Client: The target is a DUF2188 domain-containing protein from Bhargavaea: MGKNIHVIPVDDRWGVKAEGESEPSQVVDTQEEAFEIGRELAKQERSELLIHGEDGQIRERNTYGKDPFPPRG

The starting antibody Fv, numbered sequentially along each chain, is: VH: EVQLVESGGGLVQPGRSLRLSCAASGFKFKYYLMHWVRQVPGKGLEWVSGIEGDSGRTGYVKSVKGRFTISRDNAKNSLYLQMNSLRAEDTALYYCVKGLGDTSSGGGFKSWGQGTLVTVSS VL: DIQMTQSPSTLSASVGDRVTITCRASQSIDDALAWYQQKPGKAPKFLIYKTSNLNRGTPSRFSGSGDGTEFSLTISSLQPDDFATYYCLESLSAPFTFGQGTKVEIK

A model of the two together, with the target as the first chain:
């Protein structure tokens, strides 16, 4: 299980930040853009995506783990 | 605020069909695993079917496989359950359910609608 | 398919009691276990996911533990609002399986 990913406000834009890092790895114009990037990272890490509001409060927490629909034999 | 509103339930005879609908709002529908869960009144919960947001991959409980089809329309924020060849044991309250994420296990069934009642009786 | 067995089926308790409900999986589900509370006429309420993570809004008197095949939900000091039916769910992979439920009622 990898690091959790945060979608955070950065001034009037939105950042994607791995938990434990001091700075976002990407800053984009909208929360939806940041969400899409963060979602893919959290899926790769098999971790959680924590989505913050404009006030900095965590508003949503999405969990990404193992494949829920593994191949059927 | 997440809202899930089911419709399409009713009384039908065995062997007939019903189509359930769920109107979703308050979240980015296409990014979430969506489910149908049913409950016989006064009894326990049974997961019926689920569908991923991206891939559209689906899963079914064994007792409904081949008879029920889950689908979604991400443009309309809508989830559907086509129920064919209905049986008395399909009688239940059917809930529309939002998962914690898409394509991944380990989360849970976070948000639930009020349910729509399906009664299969002669 | 994974079978989930809850115990007990019914539990009588008084306000202030420590209550423990157990759930066993027929095979390992790692930590992919969730807990739900349901009151009559209402949809289930999401309490805990991944064994021990409290959903936002779940009172701190609720806790979860376990790993692999054996899991428990504990209410440290039962409150009037806690009389309800509780379900576990294995959330590892489809088909997802609920336990049969545990009704917690007034002694």
């Amino acid at each position: 299980m990898g690091k959790n990913i945060h979608v955070i406000p950065v001034d009037d834009r939105w950042g994607v930040k791995a938990e434990g890092e001091s700075e976002p790895s990407q800053v984009v114009d909208t929360q939806e853009e940041a969400f899409e990037i963060g979602r893919e990272l959290a899926k790769q890490e098999r971790s959680e995506l924590l989505i913050h509001g404009e006030d900095g409060q965590i508003r949503e927490r999405n969990t990404y783990g193992k494949d829920p629909f593994p191949p059927r034999g | 605020e997440v809202q899930l509103v089911e419709s399409g339930g009713g009384l039908v005879q065995p062997g007939r069909s019903l189509r359930l609908s769920c109107a979703a709002s308050g979240f980015k529908f296409k990014y979430y695993l969506m489910h149908w869960v049913r409950q016989v009144p006064g009894k326990g919960l049974e997961w019926v079917s689920g569908i991923e947001g991206d891939s559209g991959r689906t899963g079914y409980v064994k007792s409904v496989k081949g008879r029920f089809t889950i689908s979604r329309d991400n443009a309309k924020n809508s989830l559907y359950l086509q129920m064919n060849s209905l049986r008395a044991e399909d009688t239940a309250l059917y809930y529309c359910v939002k998962g914690l994420g898409d394509t991944s296990s380990g989360g849970g069934f976070k948000s639930w609608g009020q349910g729509t009642l399906v009664t299969v009786s002669s | 398919d994974i079978q989930m067995t809850q115990s007990p089926s019914t539990l009588s308790a008084s306000v202030g009691d420590r209550v423990t409900i157990t759930c066993r999986a027929s095979q390992s589900i790692d930590d992919a276990l969730a807990w739900y509370q349901q009151k009559p006429g209402k949809a289930p309420k999401f309490l805990i996911y991944k064994t021990s993570n409290l959903n936002r809004g779940t009172p701190s008197r609720f806790s979860g533990s376990g790993d692999g095949t054996e899991f428990s939900l504990t209410i440290s000091s039962l409150q009037p609002d806690d009389f309800a039916t509780y379900y576990c769910l294995e959330s590892l992979s489809a088909p997802f399986t609920f336990g049969q439920g545990t009704k917690v009622e007034i002694k």

Consultant: All structures and binding effects here are predictions, not measurements, and may be mistaken.

Client: What does H:Leu100 to Gln do in CDR-H3?

Consultant: The leucine's contacts are unknown because the starting antibody cannot be placed reliably. The substitution is expected to enhance affinity, giving a new parent sequence. Glutamine rests against target Thr63, and their backbones hydrogen-bond, probably anchoring the loop.

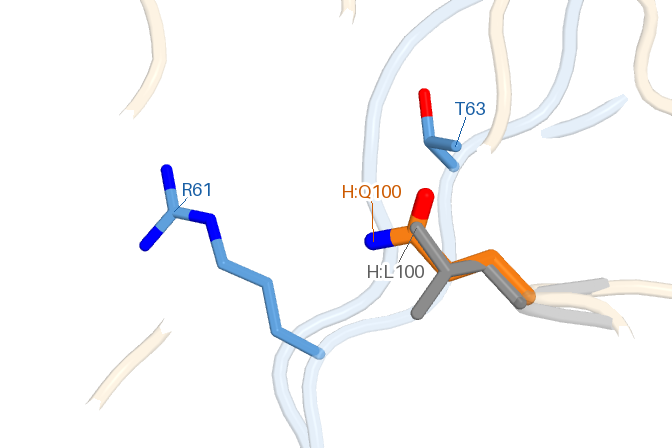
H:Leu100 to Gln near target Arg61 and Thr63, with the old side chain gray, the new orange and target residues blue. These views use one predicted model apiece and draw its polar contacts as dashes; the discussion ignores those that don't recur across predictions.

Client: And H:Lys28 to Phe in CDR-H1, where lysine lies against target Glu32?

Consultant: This is expected to enhance affinity and is kept. The ring spans Gln31, Glu32 and Phe35 on the target's helix, probably burying more surface. Elsewhere, L:Lys50 gains a hydrogen bond to target Thr63.

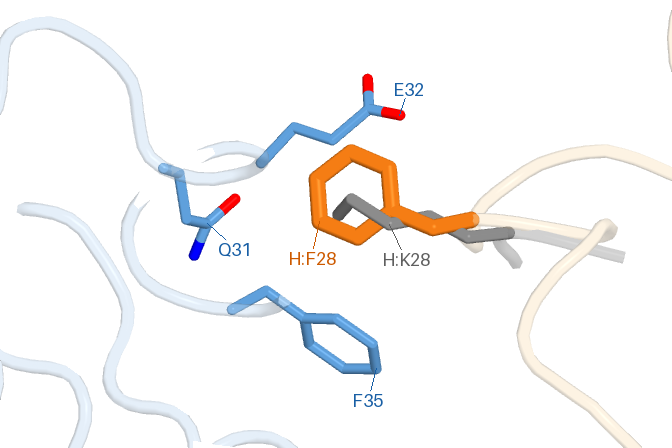
H:Lys28 to Phe beside target Gln31, Glu32 and Phe35.

Client: What about H:Phe28 to Trp, on that same patch?

Consultant: Predicted affinity hardly moves, so phenylalanine stays. Tryptophan covers the same residues and hydrogen-bonds to target Glu32, suggesting that either ring suffices and the extra bond adds little.

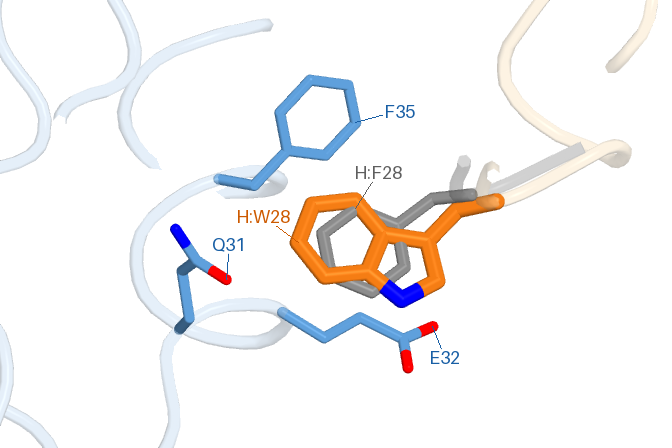
H:Phe28 to Trp beside target Gln31, Glu32 and Phe35.

Client: H:Gln100 now hydrogen-bonds to the backbones of target Arg61 and Thr63. How does H:Gln100 to Asn fare?

Consultant: It is expected to reduce affinity and is dropped. Asparagine contacts target Asn62 and still bonds to Thr63, but loses the Arg61 bond, plausibly because it is one methylene shorter.

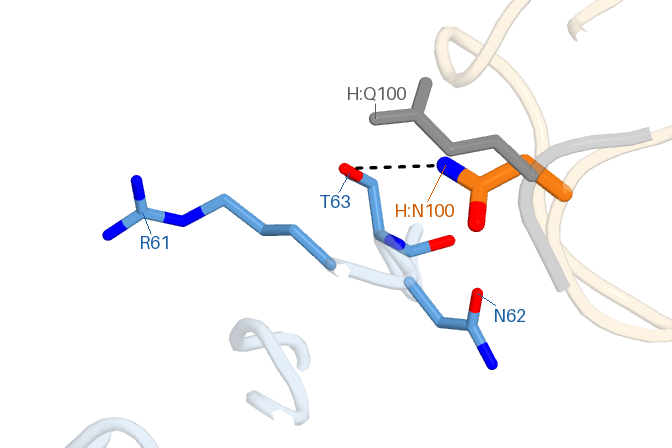
H:Gln100 to Asn near target Arg61, Asn62 and Thr63.

Client: Suppose we combine H:Tyr31 to Phe, H:Gly59 to Tyr, H:Gly101 to Arg and H:Asp102 to Leu?

Consultant: H:Tyr31 lies along target Glu32, Phe35, Glu36 and Arg39, and H:Asp102 forms a salt bridge with that arginine. H:Gly59 grazes target Phe69, while H:Gly101 grazes Asn62 and Tyr64. The variant is expected to reduce affinity sharply and is discarded. No reliable binding mode remains. Crowding at the glycines or the missing salt bridge could be responsible, but the effects cannot be separated.

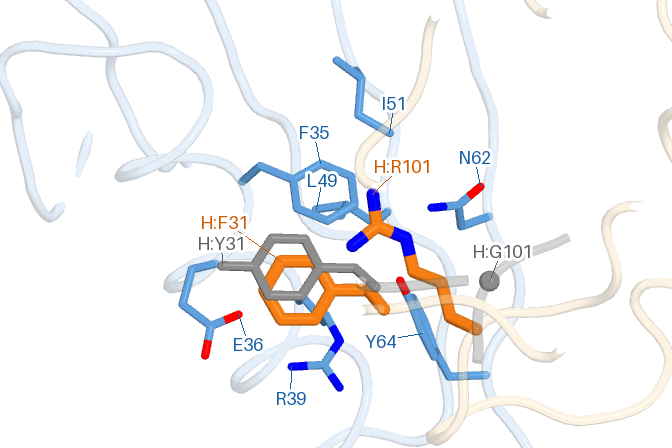
H:Tyr31 to Phe and H:Gly101 to Arg, overlaid on the parent's pose, with target Phe35, Glu36, Arg39, Asn62 and Tyr64.

Client: What about H:Lys110 to Ser in CDR-H3, where lysine only brushes target Glu60 and Arg61?

Consultant: Serine is expected to enhance affinity and joins the parent sequence. It makes no lasting target contact, so the contacts leave this gain unexplained.

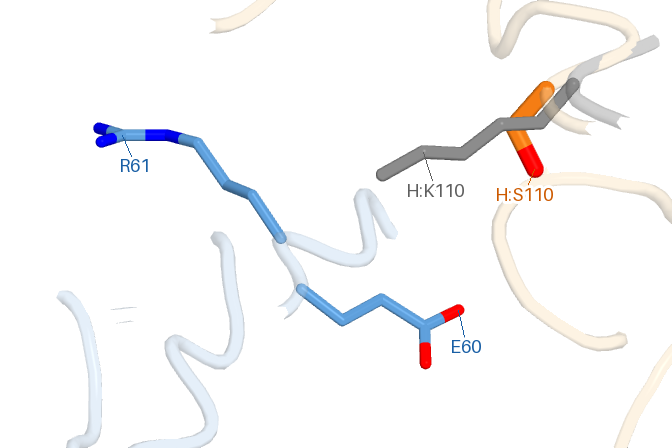
H:Lys110 to Ser near target Glu60 and Arg61.

Client: And H:Phe28 to Lys, replacing the ring on target Gln31, Glu32 and Phe35?

Consultant: That reversal is expected to reduce affinity greatly, so phenylalanine remains. Lysine reaches target Glu32 and Phe35 but misses Gln31. A flexible, charged chain seems a poor replacement for a broad ring, even beside a glutamate.

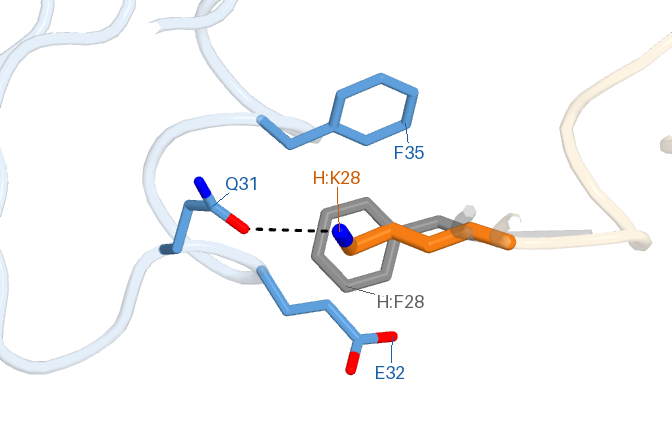
H:Phe28 to Lys beside target Gln31, Glu32 and Phe35.

Client: In CDR-H3, H:Thr103 pairs backbones with target Gly65. What follows from H:Thr103 to Tyr?

Consultant: It is expected to enhance affinity and is carried forward. Tyrosine preserves that hydrogen bond and settles against target Lys43 and Asp67. The added packing apparently outweighs a lost salt bridge between H:Asp102 and target Lys43.

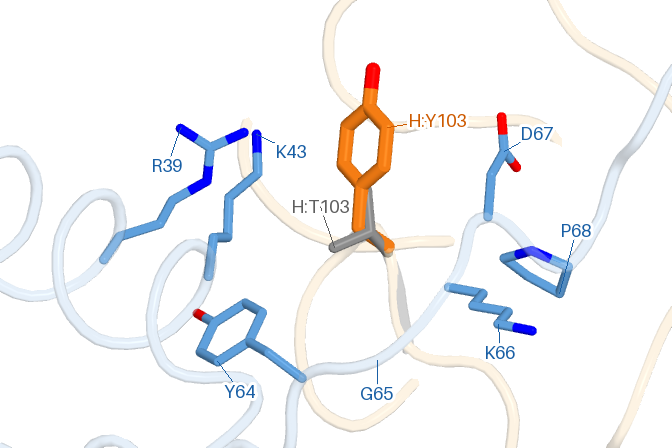
H:Thr103 to Tyr with target Lys43, Gly65 and Asp67.

Client: How about H:Phe28 to Val, at the target's Gln31, Glu32 and Phe35 patch?

Consultant: Valine is expected to reduce affinity steeply and is not adopted. Like lysine, it contacts only target Glu32 and Phe35, so hydrophobicity without a ring's breadth appears insufficient.

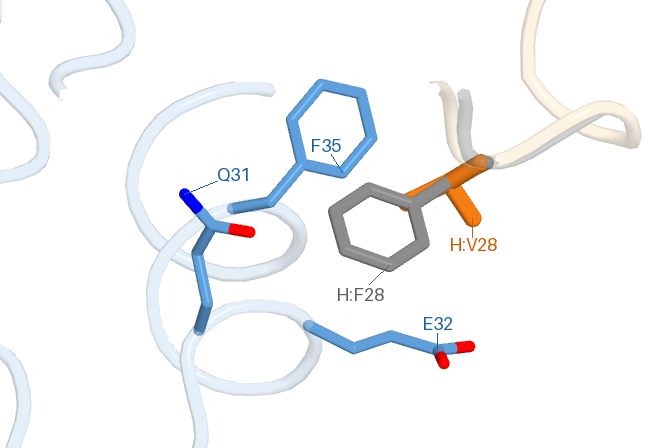
H:Phe28 to Val beside target Gln31, Glu32 and Phe35.

Client: In CDR-L3, L:Ser93 sits against target Pro68 and Pro70. What does L:Ser93 to Asp do?

Consultant: Affinity is expected to stay similar, and the parent sequence stands. Aspartate only skims target Asp67 and Pro68, suggesting that serine's packing contributes little.

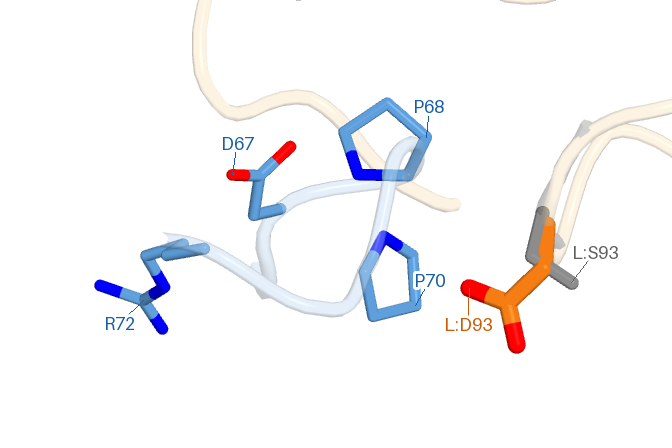
L:Ser93 to Asp near target Asp67, Pro68 and Pro70.

Client: And L:Asn53 to Ile in CDR-L2, where asparagine has no consistent target partner?

Consultant: No appreciable affinity change is predicted, so asparagine stays. Isoleucine just reaches target Glu48, probably burying too little surface to matter.

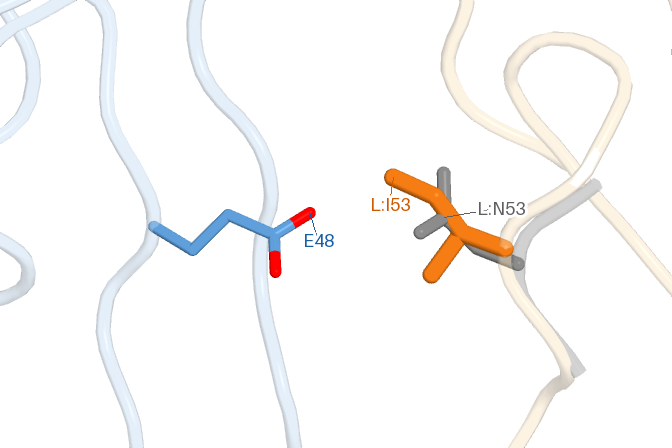
L:Asn53 to Ile near target Glu48.

Client: What of L:Leu92 to Glu in CDR-L3, where leucine grazes target Pro68?

Consultant: Expected affinity is about level, and leucine is retained. Glutamate makes the same glancing contact, so this position seems peripheral.

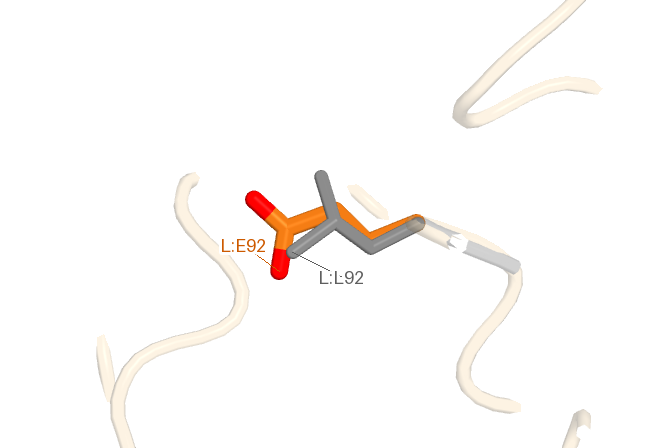
L:Leu92 to Glu, with no target residue close enough to draw.

Client: How does a variant with H:Gly99 to Gln, H:Ser104 to Thr, L:Asp30 to Glu and L:Ser93 to Asp compare?

Consultant: H:Gly99 and L:Asp30 lack stable target contacts, H:Ser104 hydrogen-bonds to the backbone of target Thr63, and L:Ser93 meets target Pro68 and Pro70. Together the substitutions are expected to enhance affinity, and all enter the parent sequence.

H:Thr104 keeps the Thr63 bond and pairs backbones with target Lys66, while the longer L:Glu30 in CDR-L1 forms a salt bridge to that lysine. H:Gln99 finds no steady partner, and L:Asp93, neutral alone, touches the target only lightly. Engaging Lys66 may explain the gain, though no single substitution can be credited.

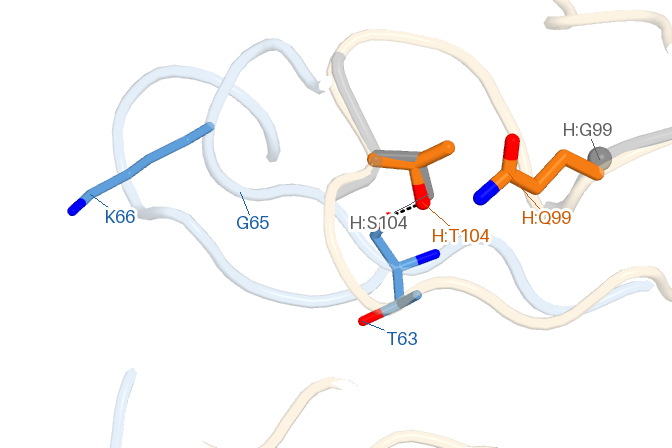
H:Ser104 to Thr and H:Gly99 to Gln with target Thr63, Gly65 and Lys66.

Client: What about combining H:Tyr32 to His, H:Leu33 to Tyr, H:Arg57 to Leu and H:Gly107 to Ser?

Consultant: H:Tyr32 contacts target Phe35 and hydrogen-bonds to Glu60 and Asn62, while H:Leu33 rests on target Pro68 and Phe69. H:Arg57 forms a salt bridge with target Asp67 and bonds to the Phe69 backbone, and H:Gly107 brushes target Thr63. This variant is expected to reduce affinity greatly and is set aside.

Histidine loses target Glu60, tyrosine shifts to Phe69 and Pro71, leucine merely grazes Pro71, and serine still brushes Thr63. The lost polar bonds are plausible causes, but none is isolated.

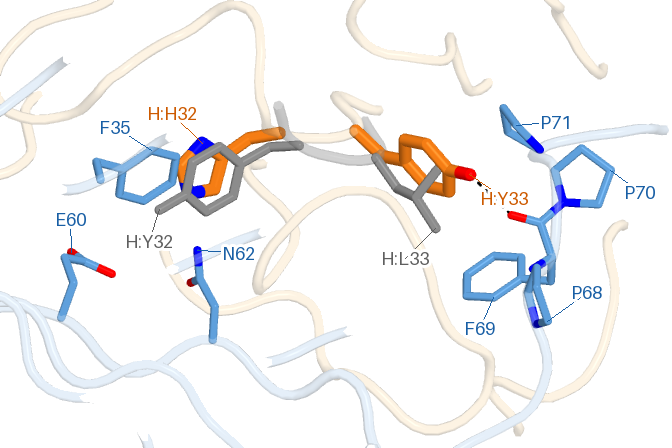
H:Tyr32 to His and H:Leu33 to Tyr with target Phe35, Glu60, Asn62, Pro68, Phe69 and Pro71.

Client: H:Phe28 still covers target Gln31, Glu32 and Phe35. How does H:Phe28 to Lys fare in this parent sequence?

Consultant: Again it is expected to reduce affinity sharply and is rejected. Lysine contacts target Glu32 and Phe35 without Gln31, so the intervening gains apparently leave the ring just as necessary.

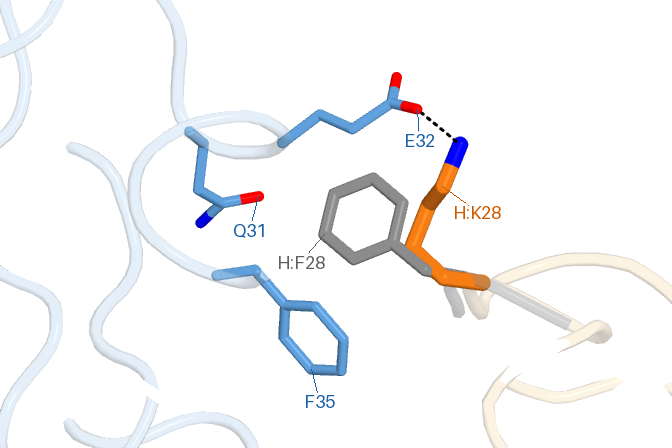
H:Phe28 to Lys beside target Gln31, Glu32 and Phe35.

Client: And H:Thr104 to Tyr in CDR-H3, where threonine bonds to the backbones of target Thr63 and Lys66?

Consultant: Tyrosine is expected to reduce affinity by a wide margin, so threonine stays. Both bonds vanish, leaving a faint contact with target Pro68. H:Leu33 also loses its packing against target Pro68 and Phe69, and H:Glu52 against Phe69. The ring probably cannot fit where serine and threonine do, disturbing neighboring loops.

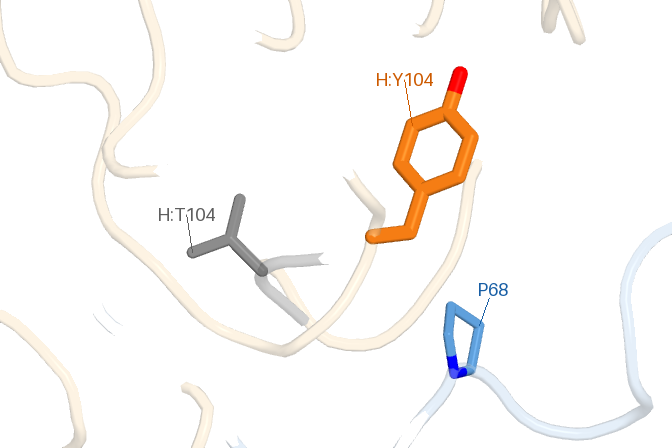
H:Thr104 to Tyr near target Pro68, with the old binder overlaid on the new pose.

Client: In CDR-H2, H:Glu52 leans on target Phe69, near the similarly charged Asp67. What does H:Glu52 to Asp do?

Consultant: Affinity is predicted to hold roughly steady, and glutamate stays. The shorter aspartate scarcely reaches target Phe69, while H:Thr58 gains a hydrogen bond to target Arg72. That bond and less repulsion may offset the lost packing.

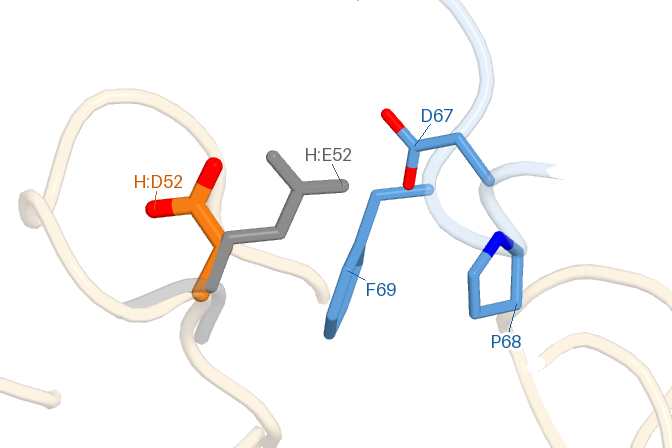
H:Glu52 to Asp near target Asp67, Pro68 and Phe69.

Client: Which design is best overall?

Consultant: It carries H:Lys28 to Phe, H:Gly99 to Gln, H:Leu100 to Gln, H:Thr103 to Tyr, H:Ser104 to Thr, H:Lys110 to Ser, L:Asp30 to Glu and L:Ser93 to Asp. This set is expected to enhance affinity greatly over the start, with a confidently modelled interface. The sequence is: VH: EVQLVESGGGLVQPGRSLRLSCAASGFFFKYYLMHWVRQVPGKGLEWVSGIEGDSGRTGYVKSVKGRFTISRDNAKNSLYLQMNSLRAEDTALYYCVKQQGDYTSGGGFSSWGQGTLVTVSS VL: DIQMTQSPSTLSASVGDRVTITCRASQSIEDALAWYQQKPGKAPKFLIYKTSNLNRGTPSRFSGSGDGTEFSLTISSLQPDDFATYYCLESLDAPFTFGQGTKVEIK

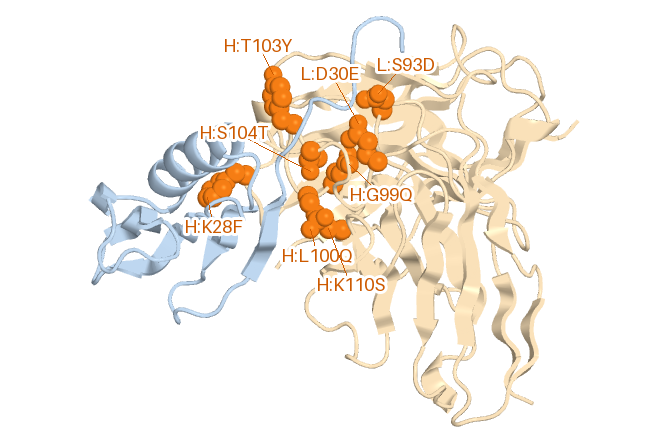
The final complex, with the target pale blue, the binder pale orange and side chains that differ from the start as orange spheres.

Client: What does this target want from a binder?

Consultant: The predictions favor a CDR-H3 that hydrogen-bonds along the target backbone from Arg61 to Lys66, using glutamine's reach at H:100, tyrosine's packing at H:103 and a small hydroxyl side chain at H:104. Against the target's helix, they favor an aromatic ring at H:28, either phenylalanine or tryptophan.

They also support keeping H:Tyr31, H:Tyr32 and H:Leu33, along with the charges of H:Arg57, H:Asp102 and L:Glu30 opposite target Asp67, Arg39 and Lys66, although that evidence comes from combined substitutions. H:52, L:53, L:92 and L:93 appear more tolerant. The predictions argue against lysine or valine at H:28, asparagine or leucine at H:100, a bulky ring at H:104 and lysine at H:110.